Designing a minibinder against a Bacillota HIT family protein

The binder covers a surface of a HIT family protein from Bacillota that is made of loops and short stretches of helix. Leucines and a proline form a nonpolar patch near the target's N-terminus, bordered by acidic loops and a segment from nearer its C-terminus. All structures and binding outcomes here are computed predictions, and none comes from an experiment.

Target sequence: MECLGCNLANKNLPVHVVFEDEYVCCFLDHEPFNEGHIMILPKKHVYDVEELDENTAGSIMNASILLSKAIKKLFNPDGITICQNGGIFNELTHYHMHVVPRYKGQSFADFYSEDEIIIEDETKLKETAGELMEVISKLNK

The starting minibinder has 68 residues and meets the target with its first two helices: SEADRRARSWHLMLKLAKRVAERHGIKLTKQLRSEAVQAAFFANGGRYELVTEEEMLRNLREARRALQ

Backbone model:
Amino acid sequence: MECLGCNLANKNLPVHVVFEDEYVCCFLDHEPFNEGHIMILPKKHVYDVEELDENTAGSIMNASILLSKAIKKLFNPDGITICQNGGIFNELTHYHMHVVPRYKGQSFADFYSEDEIIIEDETKLKETAGELMEVISKLNK
Amino acid sequence: SEADRRARSWHLMLKLAKRVAERHGIKLTKQLRSEAVQAAFFANGGRYELVTEEEMLRNLREARRALQ
């Protein structure tokens, strides 16, 4: 079975990209914890964080900084969770960092809930990606 | 556009995988669903209308086996 993460990060499958550079692709999660939930994936096949080369790790961190600024400007959240799962908890079997807007009253434990999975509307995802790309464009001036 | 058509197809396939998993008592995770849909997407040239429930069920079972 081909690596799903590689296919997503290299746009061989449909993704709602908000930012990318030579090393990473950043796109919206189809099942967001909150609106604006972004995943950052290296374009290279990398399983765990210790396998990242210096350039890729730098791009991941720089993207997370840029995305955090964009999320704050667009959604005005109470905070941002940045996290990654390794080993058997990396269900994608491809390194990825989550950047998630957070709000008071929403427990972090809910992030890992196996309750009902809600697939976000395609039109909404396209709209959100467009808004984030616009904000990011202004920030990179 | 072709990009919009492919994105809509992917979305519909995600929903189909959820319905098939529910009907057959398969515990669905984001990874299991995406793996099964990826297989269907590539096998059918990204055309949702060509994907059958039987194919998706087969894909879900194969992906579950591979991910265990």

Each variant is made from, and compared with, the best design so far, called the template. Changes are always in the binder, and target residues are identified as such.

1. Is complex formation predicted to be favoured or disfavoured by W10L? Strongly disfavoured. In the template, W10 on helix 1 lies against the target's L13, P14 and H30. With leucine, no reliable binding pose emerges, which suggests that the smaller side chain cannot replace the broad indole ring. The template stays.

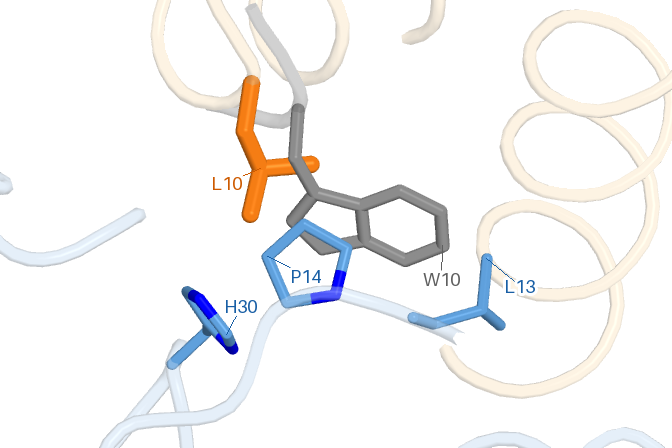
W10L laid onto the template's pose near target L13, P14 and H30, with the old side chain gray, the new one orange and target residues blue. Here and below, any dashes link polar atoms that lie close in one sampled model; the text follows the consensus of the predictions, so the two can differ.

2. Should we expect W10M with E35S to leave binding intact, or alter it? Alter it, for the worse. M10 still reaches the target's L13 and P14 but not H30. On helix 2, serine gives up the contact that E35 makes with target L4. Either loss could be responsible, and neither change is kept.

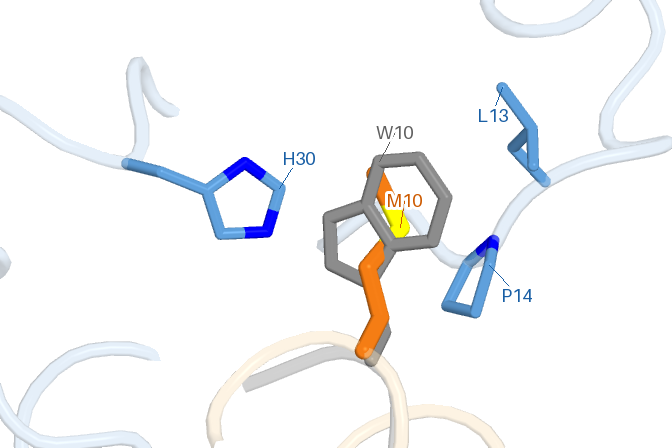
W10M beside target L13, P14 and H30.

3. If the E35K variant were made, would it be expected to lose grip on the target? Yes, its grip would loosen. E35 rests on target L4, whereas lysine finds no lasting partner. Lost packing or the reversed charge may explain this, and E35 stays.

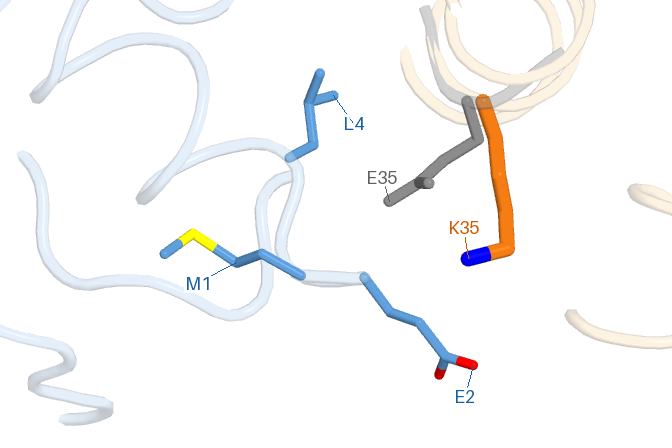
E35K beside target M1, E2 and L4.

4. Do the predictions favour or disfavour complex formation with H11N and K30N? They disfavour it heavily. H11 on helix 1 sits against the target's D121 and E122. K30 on helix 2 forms a salt bridge with target D29, lies along target E31 and hydrogen-bonds to its backbone. Asparagine is short and neutral, so it plausibly serves these acidic sites poorly, but the variant has no dependable pose and the two effects cannot be separated. Both are dropped.

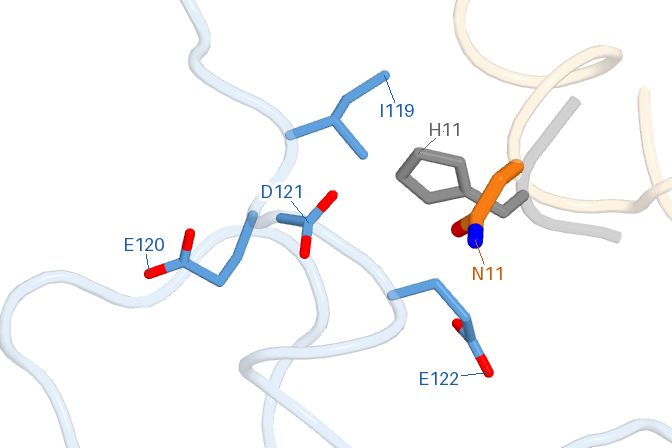
H11N laid onto the template's pose near target I119, E120, D121 and E122.

5. Should K15R with L28I be expected to affect binding? No, it comes out about the same. K15 on helix 1 only grazes target I119, while arginine leans on that residue and hydrogen-bonds to its backbone. In the loop between the helices, L28I gives up a faint touch on target I117. With no net gain, the template stays.

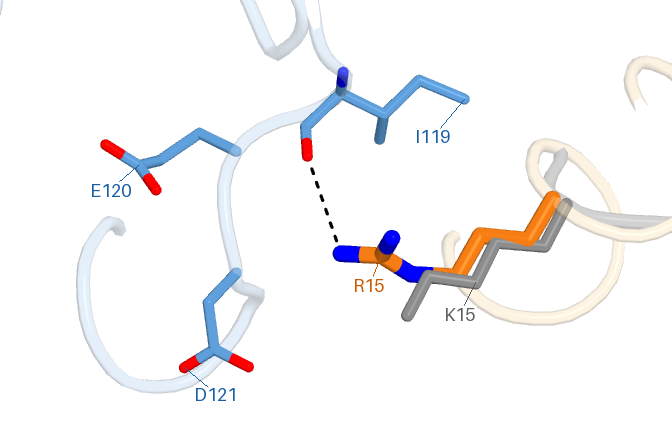
K15R beside target I119, E120 and D121.

6. Would K15R alone loosen the predicted grip? Yes, it would. R15 again hydrogen-bonds to the backbone of target I119, but no longer packs against it, and the binder's L14 loses its contact there too. The new bond may not repay the lost packing. L28I appears to offset the cost in the previous variant, though its contacts do not show how. K15 is retained.

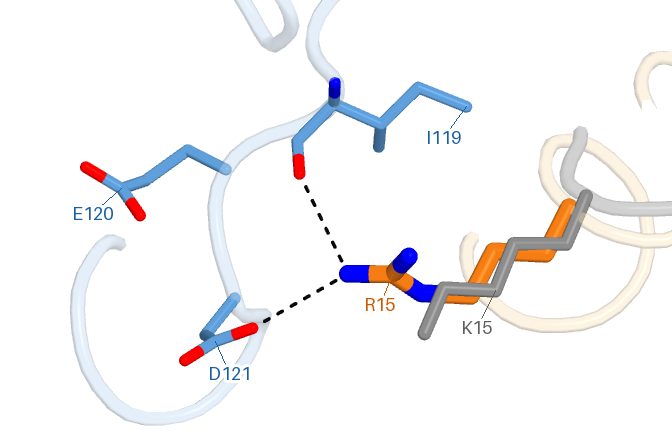
K15R on its own, with target I119, E120 and D121.

7. Is the modelled complex favoured or disfavoured by K18R? Strongly disfavoured. K18 on helix 1 donates a hydrogen bond to the backbone of target I117, and the arginine variant cannot be placed with confidence. Since the charge is unchanged, the bulkier, flat guanidinium group may be the difficulty. Lysine stays.

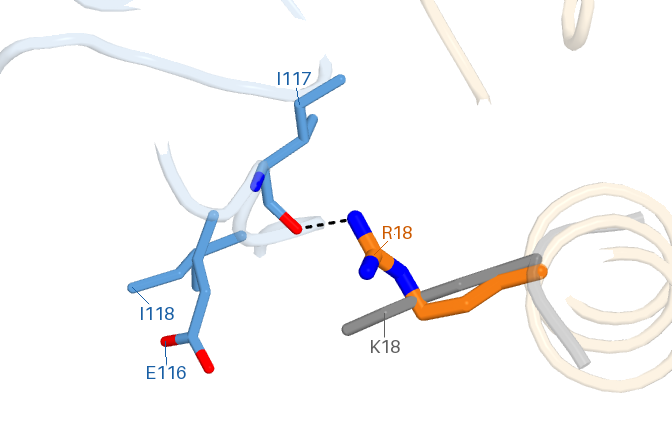
K18R near target E116, I117 and I118.

8. Should we expect binding to stay intact with A7L and Q31E? No, it becomes much worse, and no convincing pose is found. A7 on helix 1 just brushes the target's P14 and E122, where leucine might be crowded. Q31 on helix 2 lies against target E91 and hydrogen-bonds to its backbone, so glutamate would remove a donor and bring like charges together. Either could be the cause, and both are discarded.

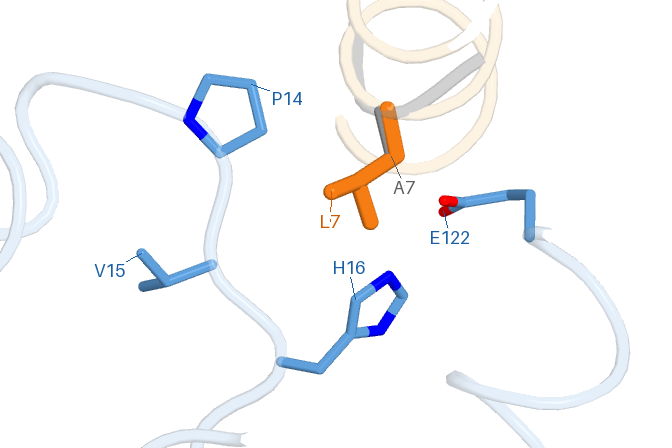
A7L laid onto the template's pose near target P14, V15, H16 and E122.

9. Would the F42M variant be predicted to lose grip? Yes, its hold would weaken. F42 on helix 2 covers the target's N7 and L13, while methionine reaches only L13. The flat ring seems to span this surface better than a narrow, flexible chain, and it is retained.

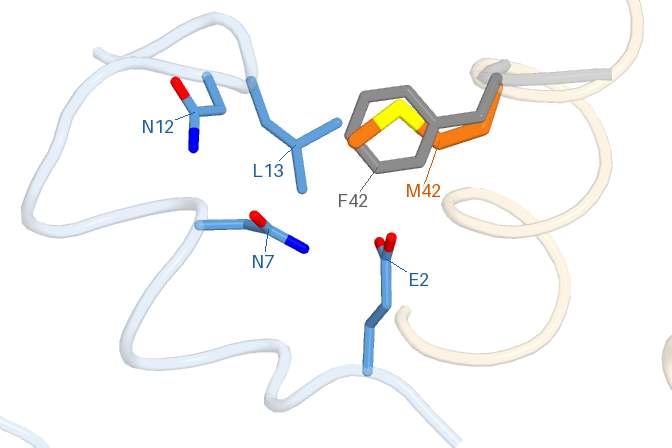
F42M beside target E2, N7, N12 and L13.

10. Is complex formation predicted to be favoured or disfavoured by V37A? Favoured. Neither side chain at this helix 2 position makes steady contact with the target. Elsewhere, K30 switches its salt bridge from target D29 to E31, W10 leaves target H30, and L14 leaves target I119. These shifts do not explain the gain, although alanine's greater preference for helices might. This variant becomes the template.

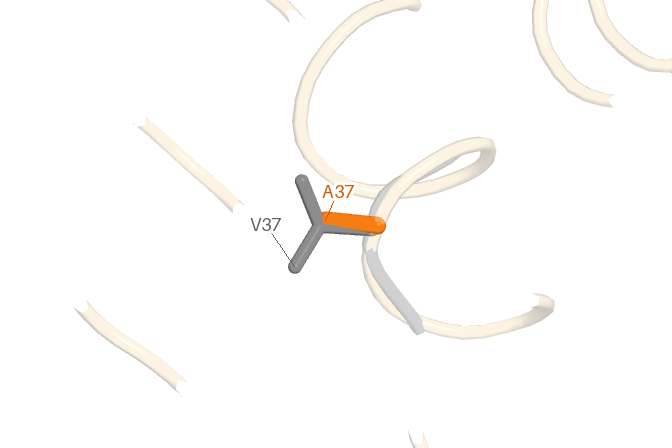
V37A, with no target residue close enough to draw.

11. Should we expect Q38M to leave binding intact, or alter it? Alter it, for the better. In the template, Q38 on helix 2 touches the target's L4 and L13 and hydrogen-bonds to its N7 and the backbone of its E2. Methionine gives up those bonds and packs against target L4, N7 and L13, while E35 loses a contact with target M1. A nonpolar chain between two leucines is apparently worth more than the hydrogen bonds. Q38M joins V37A in the template.

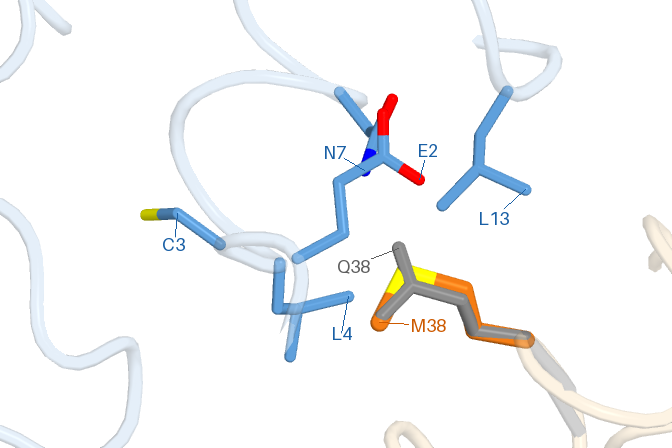
Q38M among target E2, C3, L4, N7 and L13.

12. If R23K and S34M were made together, would the predicted grip loosen? No, it would tighten. Position 23 on helix 1 has no steady target contact with either residue. On helix 2, S34 touches only target L4, whereas methionine extends to the target's L8 and H30 as well. Filling that space is the likelier explanation, though neither change is tested alone. Both are carried forward.

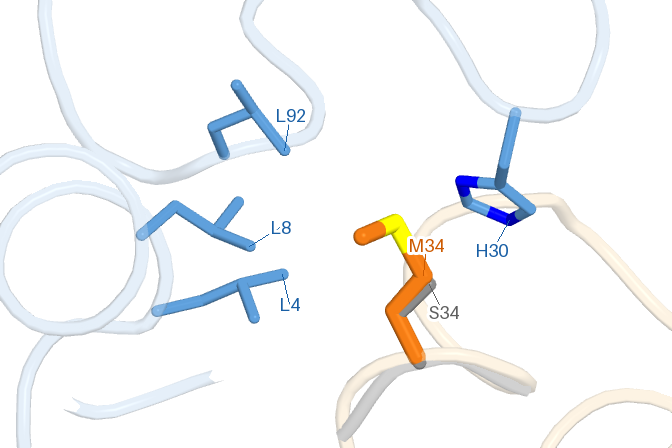
S34M among target L4, L8, H30 and L92.

13. Do the predictions favour or disfavour complex formation with M13I? Neither; it is essentially unaffected. Both residues at this helix 1 position lack a lasting target contact, so the nonpolar swap has little to alter at the interface. The template keeps M13.

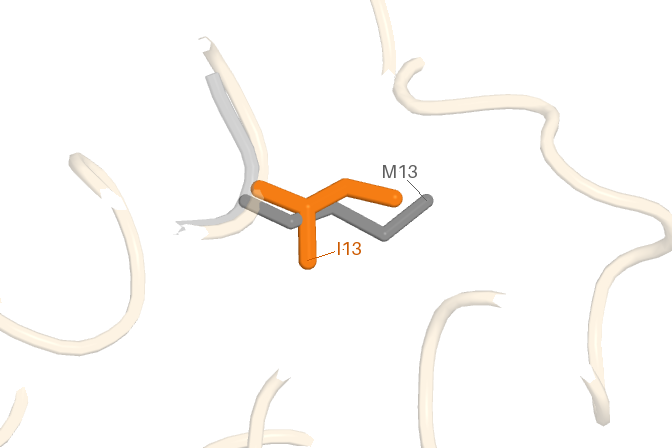
M13I, with no target residue near enough to show.

14. Should Q31R with E35Q be expected to affect binding? Yes, for the worse. R31 keeps the contact with target E91 and adds T93, but Q35 only skims target L4, where E35 rests on both M1 and L4. The binder's M34 also loses target L8, while its K15 and K18 gain contacts with target I119 and, for K18, the backbone of I117. The losses around the target's N-terminus may outweigh these gains, but neither change can be singled out. The template stays.

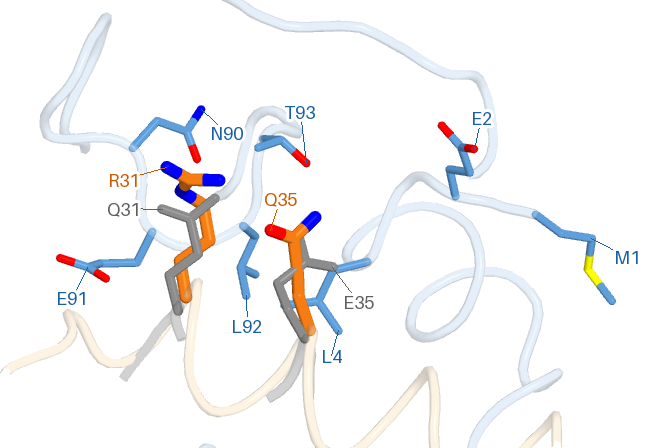
Q31R and E35Q with target M1, E2, L4, N90, E91, L92 and T93.

15. Would the K15L variant be expected to lose grip? No, its grip stays about the same. Leucine turns lysine's glancing touch on target I119 into real packing. The two nonpolar side chains are a natural match, yet the added contact brings no clear benefit, and K15 remains.

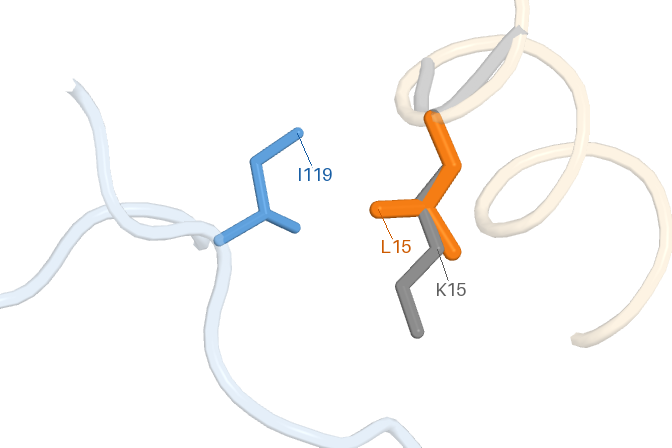
K15L beside target I119.

16. Is the modelled complex favoured or disfavoured by W10I with F42Y? Heavily disfavoured, with no trustworthy pose. In the template, W10 covers the target's L13 and P14, and F42 covers its N7, N12 and L13. The result with W10L casts suspicion on the loss of the indole, but tyrosine's added hydroxyl could also contribute. Neither change is kept.

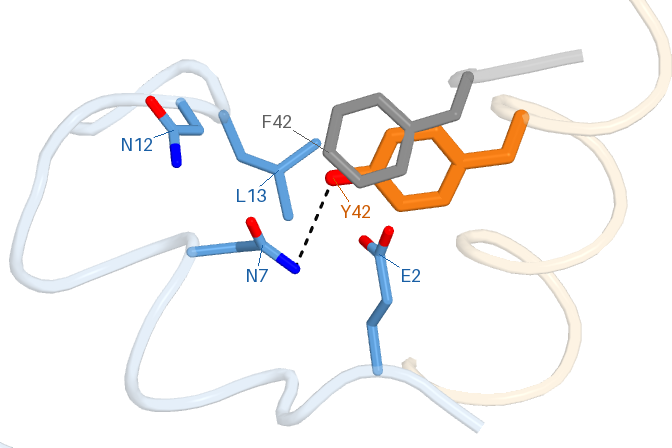
F42Y near target E2, N7, N12 and L13.

17. Should we expect L14Y to leave binding intact, or alter it? Alter it, for the worse. L14 on helix 1 lies against target H30. Tyrosine instead touches the target's E31 and I119 and hydrogen-bonds to E31. The binder's K15 gains contact with target I119, but K30 stops packing on target E31. The larger ring may intrude on K30 while abandoning the histidine, and L14 stays.

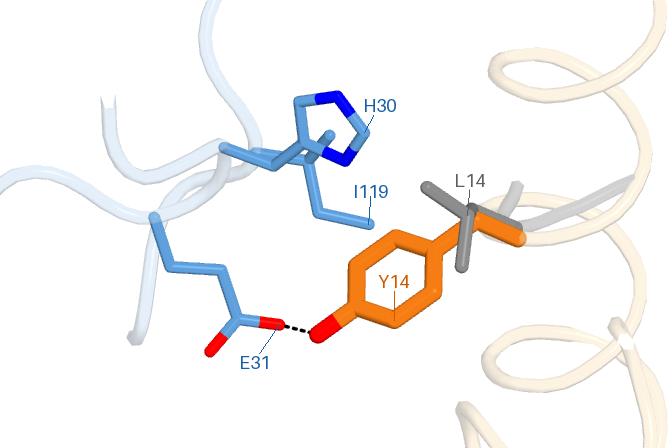
L14Y among target H30, E31 and I119.

The best design overall is variant 12, which carries R23K, S34M, V37A and Q38M. It has a confidently modelled interface and is predicted to bind far better than the starting design.

Final sequence: SEADRRARSWHLMLKLAKRVAEKHGIKLTKQLRMEAAMAAFFANGGRYELVTEEEMLRNLREARRALQ

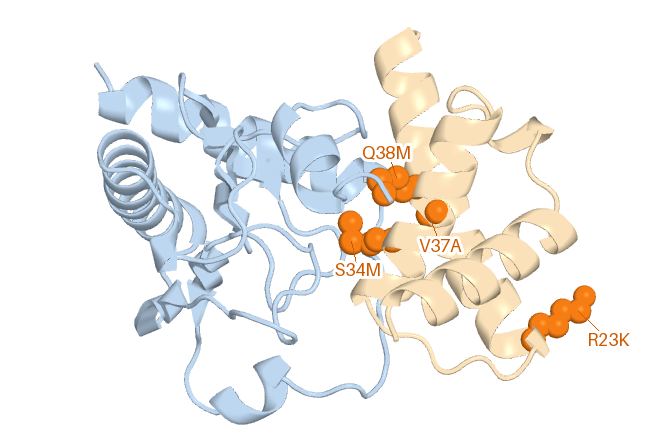
The whole final complex, with the target pale blue, the binder pale orange and side chains that differ from the start as orange spheres.

For this target, the predictions favour nonpolar coverage of its L4, L8, L13 and P14. Methionine suits binder position 38 and probably 34, while W10, F42 and the untested F41 gather aromatic rings around target L13. L14 rests on target H30, and just off the interface alanine is preferred to valine at 37.

Around this core, the favoured design matches polar partners: K30 and R33 form salt bridges with target D29 and E31, and D4 forms one with target K126. H11 meets target D121 and E122, Q31 meets target E91, and E35 meets target M1 and L4. Most of these are untested or changed only in pairs, so their individual worth is less certain.

The predictions argue against smaller side chains at 10, methionine at 42, lysine at 35, tyrosine at 14, arginine at 18, and arginine at 15 on its own. Extra contact with target I119 brings no clear predicted gain, and an added hydrogen bond is a poor trade when it costs existing packing.